Changing a nanobody against the RRM domain of negative elongation factor E

The target was the RRM domain of human negative elongation factor E: NTLYVYGEDMTPTLLRGAFSPFGNIIDLSMDPPRNCAFVTYEKMESADQAVAELNGTQVESVQLKVNIARK

The starting binder was this nanobody, numbered sequentially along its chain: QVQLQESGGGLVQAGGSLRLSCAASGRTSGIYAMGWFRQAPGKEREFVTAILLSSGTANYADSVKGRFTISRDNAKNTAYLQMNSLKPEDTAVYYCAGIGRPEGYPRIIRFYWGQGTQVTVSS

Structure prediction before any mutation:
């Protein structure tokens, strides 16, 4: 239920705005130098929905890649 | 092209309640979620809550869980935020946010912001 998110110049506001509609986020960890973040949802269904809706989209000025992170 | 009109802010004593509204107008068909962020002086804008318009599924920041409730009325393109048990630390400018896809651009997602409404909670 954790997503790997890649995008240049992501901000906490952008991530919360883009990902929060799909479900409760129980952890958000950003690594700005590596242009990535991990978003953990309470429910797996929320993670699946976020991948389906956000992967390959441009949110504001940020091109996102979003995948299920495992291990 | 999308306009968000906020209302309902004001001054309230600690322990009190307020209800915010946010009405969307213009090209609203692409909006799939609405919510609120807030910004206190000297701080960054922080997530408060969001609701998925299709299902009504709502999500809340930990700091407001159990005190705030978001809802929507799709017929009016309006979201509502009921704020109960208000604390001085809830004092901020509250910004309504809309999240959606501009017509004709299915791979683009944009945030639309309201003008902000001041909420002040006095002790």
């Amino acid at each position: 239920n954790t997503l790997y998110v890649y995008g240049e110049d992501m901000t906490p506001t952008l991530l919360r705005g883009a990902f929060s509609p799909f479900g409760n986020i129980i952890d958000l960890s950003m690594d700005p130098p590596r242009n990535c973040a991990f978003v953990t949802y309470e429910k797996m269904e929320s993670a699946d929905q976020a991948v389906a809706e956000l992967n390959g989209t441009q949110v504001e000025s940020v091109q996102l890649k979003v995948n299920i992170a495992r291990k | 092209q999308v306009q968000l009109q906020e209302s309902g802010g004001g001054l309230v004593q600690a322990g009190g309640s307020l209800r915010l509204s946010c009405a969307a107008s213009g090209r609203t068909s692409g909006i799939y979620a609405m919510g609120w962020f807030r910004q206190a002086p000297g701080k960054e804008r922080e997530f408060v809550t969001a609701i998925l318009l299709s299902s009504g599924t709502a999500n809340y920041a930990d700091s407001v869980k159990g005190r705030f409730t978001i809802s929507r009325d799709n017929a009016k393109n309006t979201a509502y935020l009921q704020m109960n048990s208000l604390k001085p630390e809830d004092t901020a400018v509250y910004y309504c946010a809309g999240i959606g896809r501009p017509e004709g651009y299915p791979r683009i997602i944009r945030f639309y912001w309201g003008q902000g409404t001041q909420v002040t909670v006095s002790s």

Every structure and every effect on binding described here came from computation, not from an experiment.

The first mutant carried Arg107→Asn in the binder's CDR3, and the predicted verdict was neutral for binding. Arginine and asparagine made the same backbone-to-backbone hydrogen bond with the target's Gln58. Such a bond uses no side-chain atoms, which probably explains why the swap was tolerated. The starting sequence remained the working design.

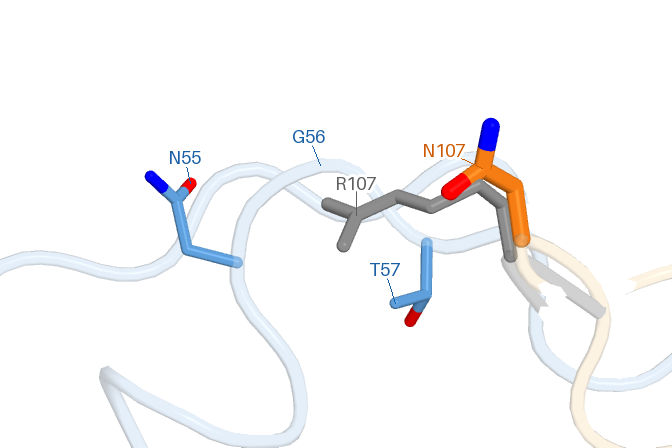
Arg107→Asn is shown near target Asn55, Gly56 and Thr57, with the old side chain gray, the new one orange and the target's residues blue. These views use one predicted model apiece and draw its polar contacts as dashes; the description keeps to bonds found in a majority of the models.

Tyr32→Phe/Leu52→Pro/Ile108→Val left the nanobody a stronger binder in the prediction. In CDR1, residue 32 shed its hydroxyl and moved its contact from the target's Phe22 to Pro21, a helix residue whose ring offers a nonpolar surface. Pro52 in CDR2 rested on Pro21 as leucine had, and residue 108 in CDR3 still only grazed target Gln58. The binder's Asn59 gained hydrogen bonds to the backbone of target Gly23 and Ile25, while its Phe37 lost touch with Arg16 and Gly17. No single change could be credited, and all three entered the working design.

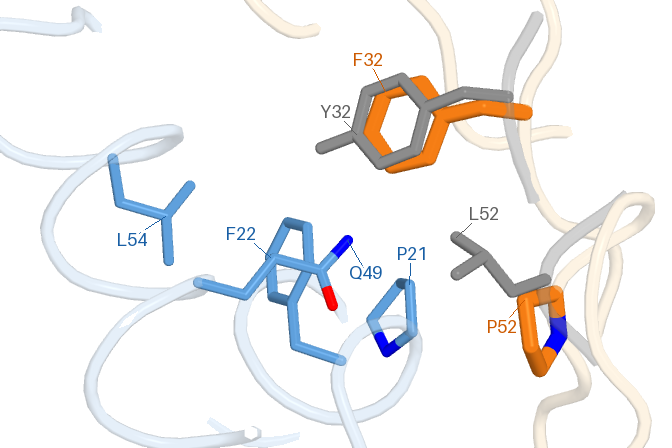
Tyr32→Phe and Leu52→Pro are shown with target Pro21, Phe22, Gln49 and Leu54.

Ala33→Arg/Ile99→Tyr/Arg110→Glu was computed to be a severe impairment. Arg33 in CDR1 kept alanine's contact with target Pro21 and added a salt bridge to Glu53. Tyr99 in CDR3 touched Pro21 and hydrogen-bonded to the backbone of Gly17, a residue isoleucine had simply lain against. Residue 110 stayed at the fringe of target Glu60. However, the binder shifted, pulling its Phe32 off Pro21 and its Phe37 and Arg45 off Thr13. The larger side chains may have forced that movement, and the mutant was dropped.

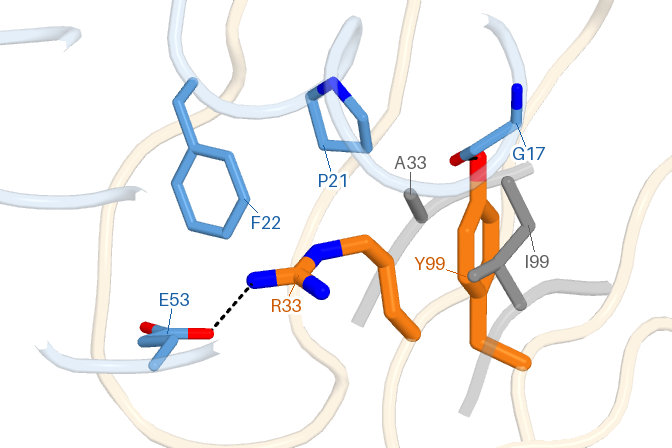
Ile99→Tyr and Ala33→Arg are shown with target Gly17, Pro21, Phe22 and Glu53.

When Ala58→Ser/Arg101→Tyr/Phe111→Leu was introduced, the model showed much looser binding. The binder's residue 58 had no lasting contact in either form. In CDR3, Tyr101 could hydrogen-bond to target Glu53 but lacked the charge for arginine's salt bridge. Phe111 had covered target Leu14, Gly17, Val59 and Glu60, whereas leucine lay only against Gly17, though it kept the backbone hydrogen bond to Glu60. Either loss could have mattered, and the working design stood.

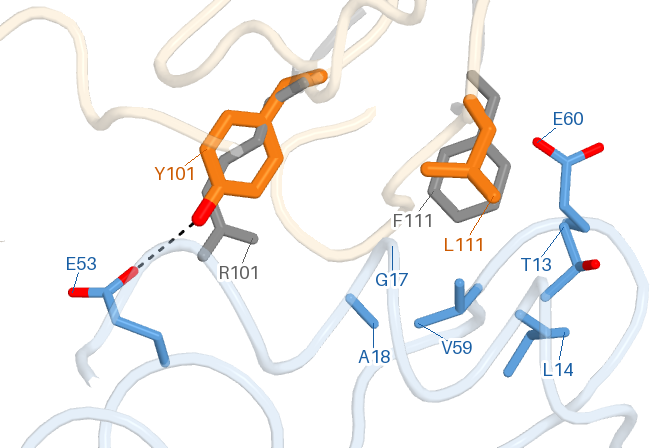
Phe111→Leu and Arg101→Tyr are shown with target Thr13, Leu14, Gly17, Ala18, Glu53, Val59 and Glu60.

Relative to the working design, Ile99→Thr made the nanobody a poorer predicted binder. Threonine replaced isoleucine's nonpolar contact with target Gly17 by a hydrogen bond to that residue's backbone, and the binder's Asn59 lost its bond to Ile25. Glycine leaves a bare patch on a helix, and covering it snugly seemed to be worth more than a polar bond. Isoleucine stayed.

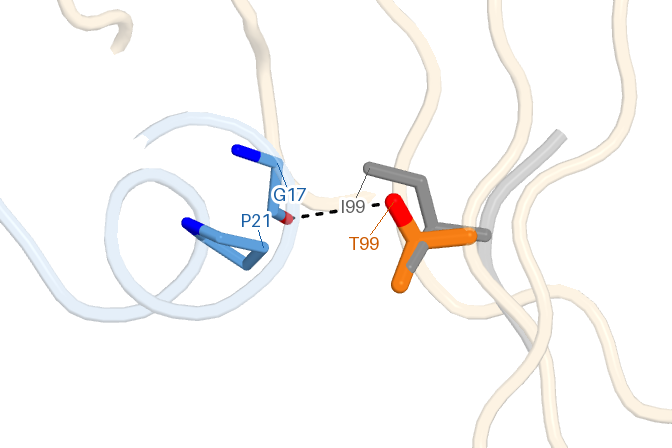
Ile99→Thr is shown with target Gly17 and Pro21.

Next came Arg101→Gly, with which computed binding worsened. Arginine had formed a salt bridge with Glu53 on a target helix and had hydrogen-bonded to its backbone, while glycine held on to nothing. This lone change suggested that the long, positive side chain was useful here, although glycine may also have loosened the loop. Arginine was retained.

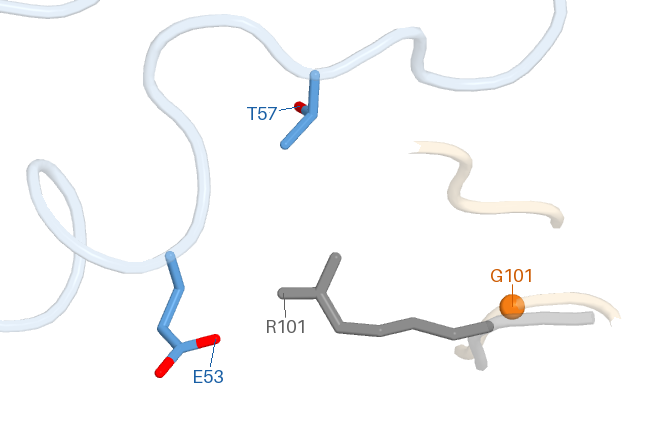
Arg101→Gly is shown with target Glu53 and Thr57.

The mutant Asn59→Lys/Ile109→Val/Phe111→Trp was judged strongly destabilizing for predicted binding. In the working design, the binder's Asn59 bonded to the backbone of target Ser20, Gly23 and Ile25. Its Ile109 paired backbones with Gln58 and Glu60 and leaned on Val59, near the patch that Phe111 covered. The mutant could not be placed reliably on the target, so there were no new contacts to interpret. Disturbing separate anchors at once may have been too much, and it was discarded.

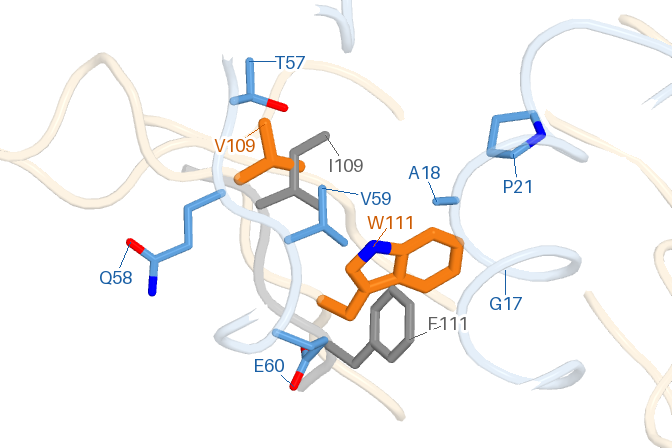
Phe111→Trp and Ile109→Val are shown with target Gly17, Ala18, Pro21, Thr57, Gln58, Val59 and Glu60.

Phe32→Ile/Asn59→Arg/Phe111→Ala left the nanobody a far weaker binder by computation. Again no trustworthy arrangement of the complex emerged. Alanine could hardly fill the space of the Phe111 ring, and arginine is much longer than the asparagine that had fitted against the target's Gly23 loop, but these were only chemical inferences. The result said little about isoleucine as a partner for target Pro21. None of the changes was kept.

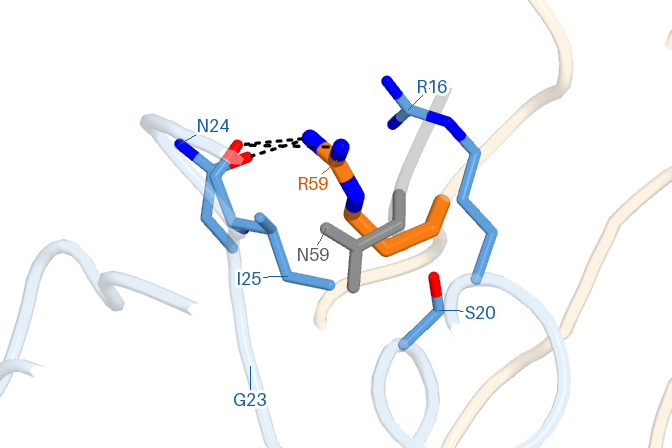
Asn59→Arg is shown with target Arg16, Ser20, Gly23, Asn24 and Ile25.

For Thr57→Lys/Asn59→Tyr/Arg101→Thr, the prediction was a large impairment. In CDR2, the binder's Thr57 had merely brushed target Gly23 and Asn24, and lysine brought a positive charge close to the target's Lys43. Tyr59 lay along target Pro21 through Asn24 without asparagine's hydrogen bonds, and Thr101 no longer engaged Glu53. Charge repulsion and lost polar bonds were both plausible causes. The working design was unchanged.

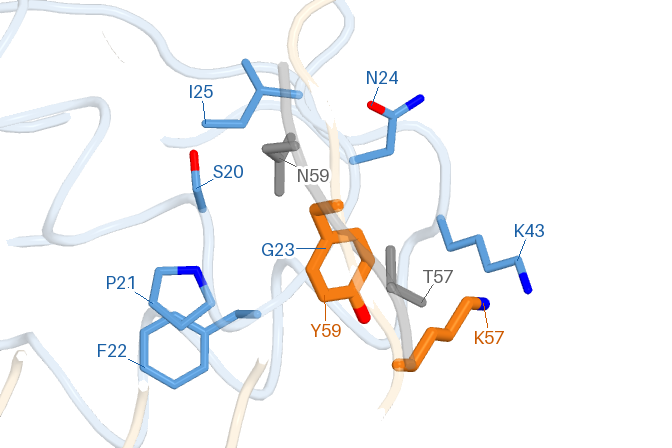
Asn59→Tyr and Thr57→Lys are shown with target Ser20, Pro21, Phe22, Gly23, Asn24, Ile25 and Lys43.

With Val108→Phe/Ile109→Leu/Phe111→Leu in CDR3, modelled binding was looser. Phe108 made fuller contact with target Gln58 than valine had, and Leu109 preserved isoleucine's backbone pairing and its contact with Val59. Leu111 once more gave up the packing against target Leu14, Val59 and Glu60. That loss looked the likeliest cause, though it was not tested alone, and the mutant was set aside.

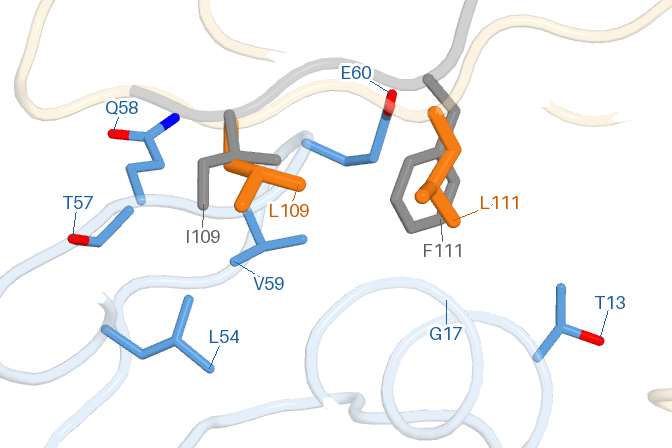
Phe111→Leu and Ile109→Leu are shown with target Thr13, Gly17, Leu54, Thr57, Gln58, Val59 and Glu60.

Compared with the working design, Phe32→Gly gave a much poorer predicted binder. Phenylalanine had rested against the target's Pro21, and glycine offered no side chain to take its place. No other contact changed, which suggested that nonpolar cover for the proline mattered, perhaps along with the support that a side chain gives to CDR1. The change was rejected.

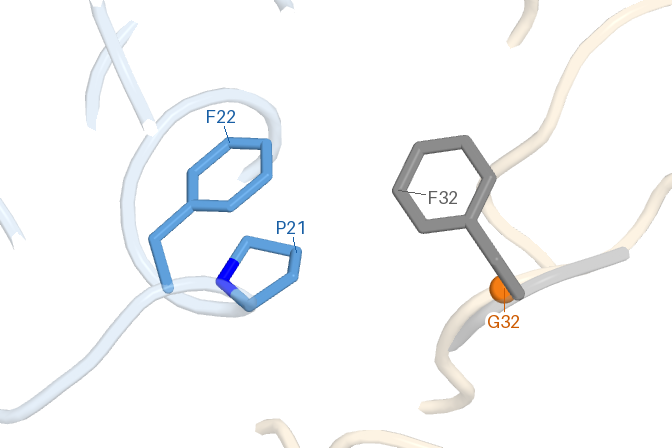
Phe32→Gly is shown with target Pro21 and Phe22.

The next mutant was Thr57→Tyr/Arg107→Leu/Arg110→Tyr, and its computed binding worsened sharply. The binder's residues 57 and 110 stayed marginal to the interface, and Leu107 kept the backbone bond to target Gln58. The only notable loss lay elsewhere, between the binder's Phe111 and target Leu14. The contacts did not explain so large a drop, and the working design stood.

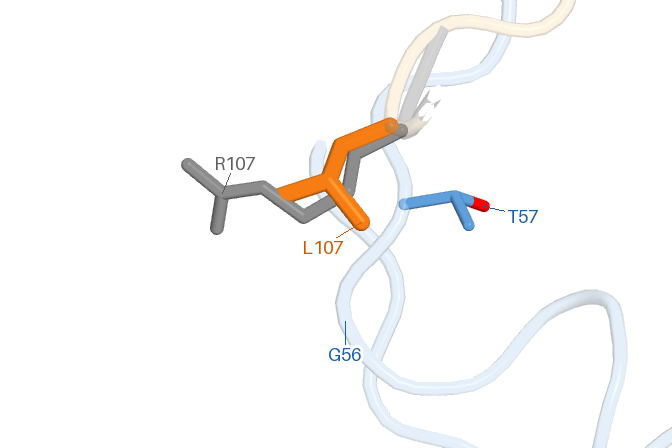
Arg107→Leu is shown with target Gly56 and Thr57.

For Ile99→Leu, the model's verdict was strongly destabilizing for binding. Leucine has the same atoms as isoleucine but branches farther from the backbone, and it touched target Ala18 and Pro21 instead of Gly17. Taken with the threonine result, this suggested that the site needed a side chain both nonpolar and of the right shape to sit over the glycine. Ile99 was kept.

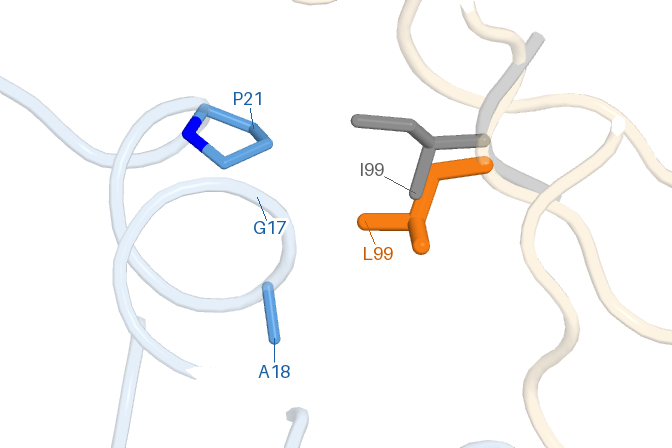
Ile99→Leu is shown with target Gly17, Ala18 and Pro21.

Pro52→Glu left the nanobody a weaker binder, as modelled. Proline had nestled against the target's Pro21, which glutamate hardly reached, and the binder's Asn59 lost its hydrogen bond to the Ile25 backbone. A flexible, charged side chain probably made a poor partner for the nonpolar ring and may have unsettled CDR2. Proline remained.

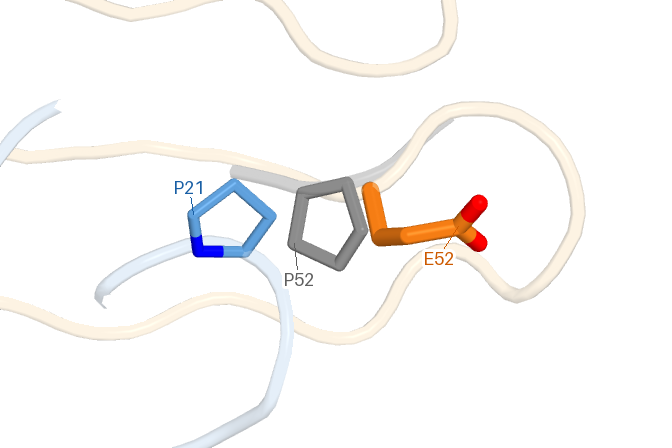
Pro52→Glu is shown with target Pro21.

Pro52→Thr/Asn59→Asp/Arg101→Ile came out as a major predicted impairment. Thr52 traded packing against target Pro21 for a hydrogen bond to its backbone. Asp59 gained a salt bridge with target Arg16 and bonded to Ser20 and the Ile25 backbone, but lost the backbone bonds to Ser20 and Gly23. Ile101 let go of Glu53. The new polar contacts apparently did not repay the losses, and the mutant was dropped.

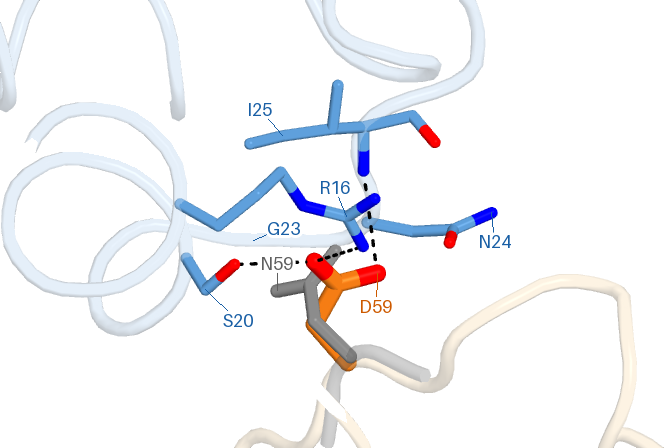
Asn59→Asp is shown with target Arg16, Ser20, Gly23, Asn24 and Ile25.

Introducing Ala33→His produced much looser binding in the model. Alanine had touched only target Pro21, while histidine reached Ser20 as well, so lost contacts could not account for the result. Since the earlier mutant containing Arg33 had also fared badly, a reasonable inference was that this position had room only for a small side chain. Alanine stayed.

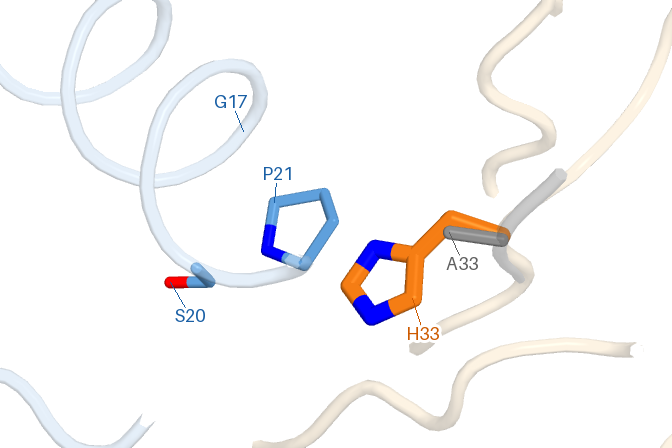
Ala33→His is shown with target Gly17, Ser20 and Pro21.

Against the working design, Pro52→Leu/Thr57→Asp/Phe111→Leu made a poorer binder in the prediction. The restored Leu52 still met target Pro21, Asp57 lost threonine's faint contacts, and Leu111 reached Gly17 and Glu60 but not Leu14 or Val59. The binder's Phe32 also left Pro21, and its Phe37 slid from Thr13 to Arg16 and Gly17. Every mutant with Leu111 had now lost ground, though always alongside other changes. This one was not adopted.

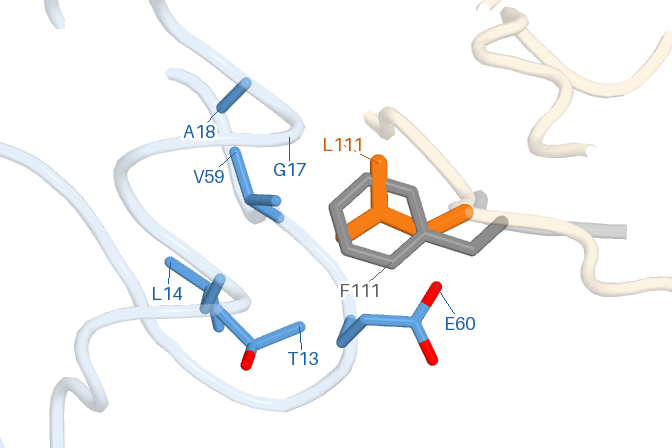
Phe111→Leu is shown with target Thr13, Leu14, Gly17, Ala18, Val59 and Glu60.

Then came Phe32→Leu, with which computed binding improved. Leucine lay against target Pro21 as phenylalanine had, so an aromatic ring was not required. Elsewhere, the binder's Arg107 gained a hydrogen bond to the Glu53 backbone, and its Asn59 exchanged a backbone bond at Ser20 for a side-chain one and drew closer to Ile25, while its Phe47 left Ser20. The smaller side chain may have covered the proline while letting the binder settle better. Leu32 joined the working design.

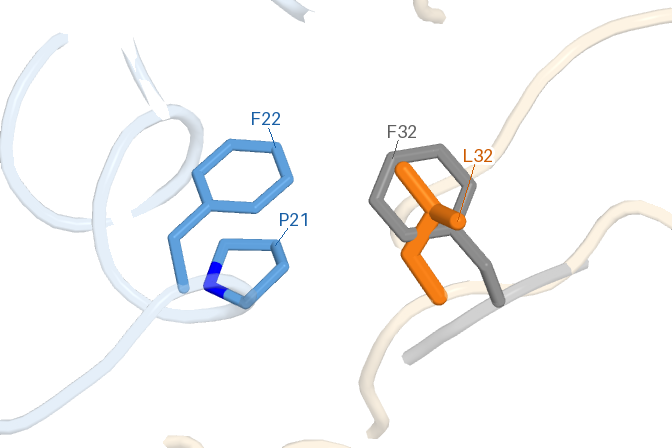
Phe32→Leu is shown with target Pro21 and Phe22.

The mutant Ser54→Asn received a predicted verdict of neutral for binding. Neither serine nor asparagine at this CDR2 position made lasting contact with the target, so exchanging one small polar side chain for another probably had little to disturb. The working design kept serine.

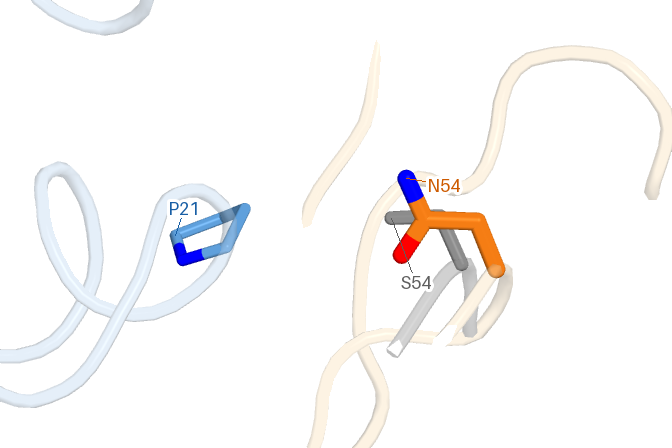
Ser54→Asn is shown with target Pro21.

The best design overall carried Tyr32→Leu/Leu52→Pro/Ile108→Val. It had a confidently modelled interface and was predicted to bind far better than the start.

Its sequence was: QVQLQESGGGLVQAGGSLRLSCAASGRTSGILAMGWFRQAPGKEREFVTAIPLSSGTANYADSVKGRFTISRDNAKNTAYLQMNSLKPEDTAVYYCAGIGRPEGYPRVIRFYWGQGTQVTVSS

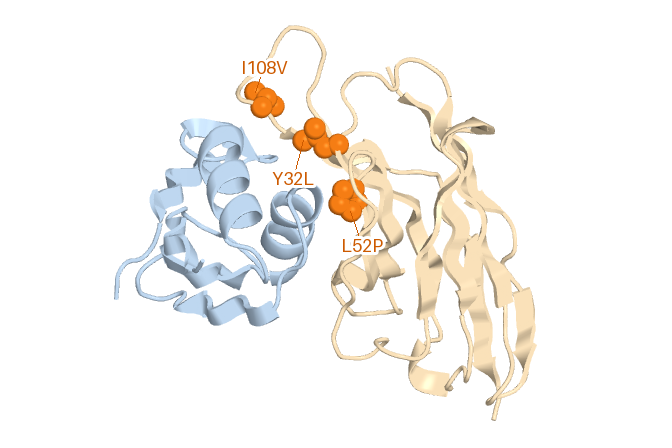
The whole final complex is shown with the target pale blue, the binder pale orange and the side chains that differ from the start as orange spheres.

The predictions favored close nonpolar cover for the target helix bearing Gly17 and Pro21. Around Pro21, that meant leucine at binder position 32, a small alanine at 33 and proline at 52. Over Gly17 it meant isoleucine at 99, with Phe111 bridging from the helix to the target's Val59 and Glu60. The binder's framework residues Phe37, Arg45 and Phe47 met the same helix near Thr13.

Around this core, the favored design used well-placed polar contacts: binder Asn59 against the target's Ser20 and its Gly23 to Ile25 loop, Arg101 paired with Glu53, and the backbone of binder residues 107, 109 and 111 bonded to Gln58 and Glu60. The preferences at 59 and 111 were less certain, because neither was changed alone. The predictions argued against bulk at 33, glycine at 32 or 101, glutamate at 52, and threonine or even leucine at 99. A new hydrogen bond or salt bridge was no assurance of better predicted binding when it came at the expense of the existing fit.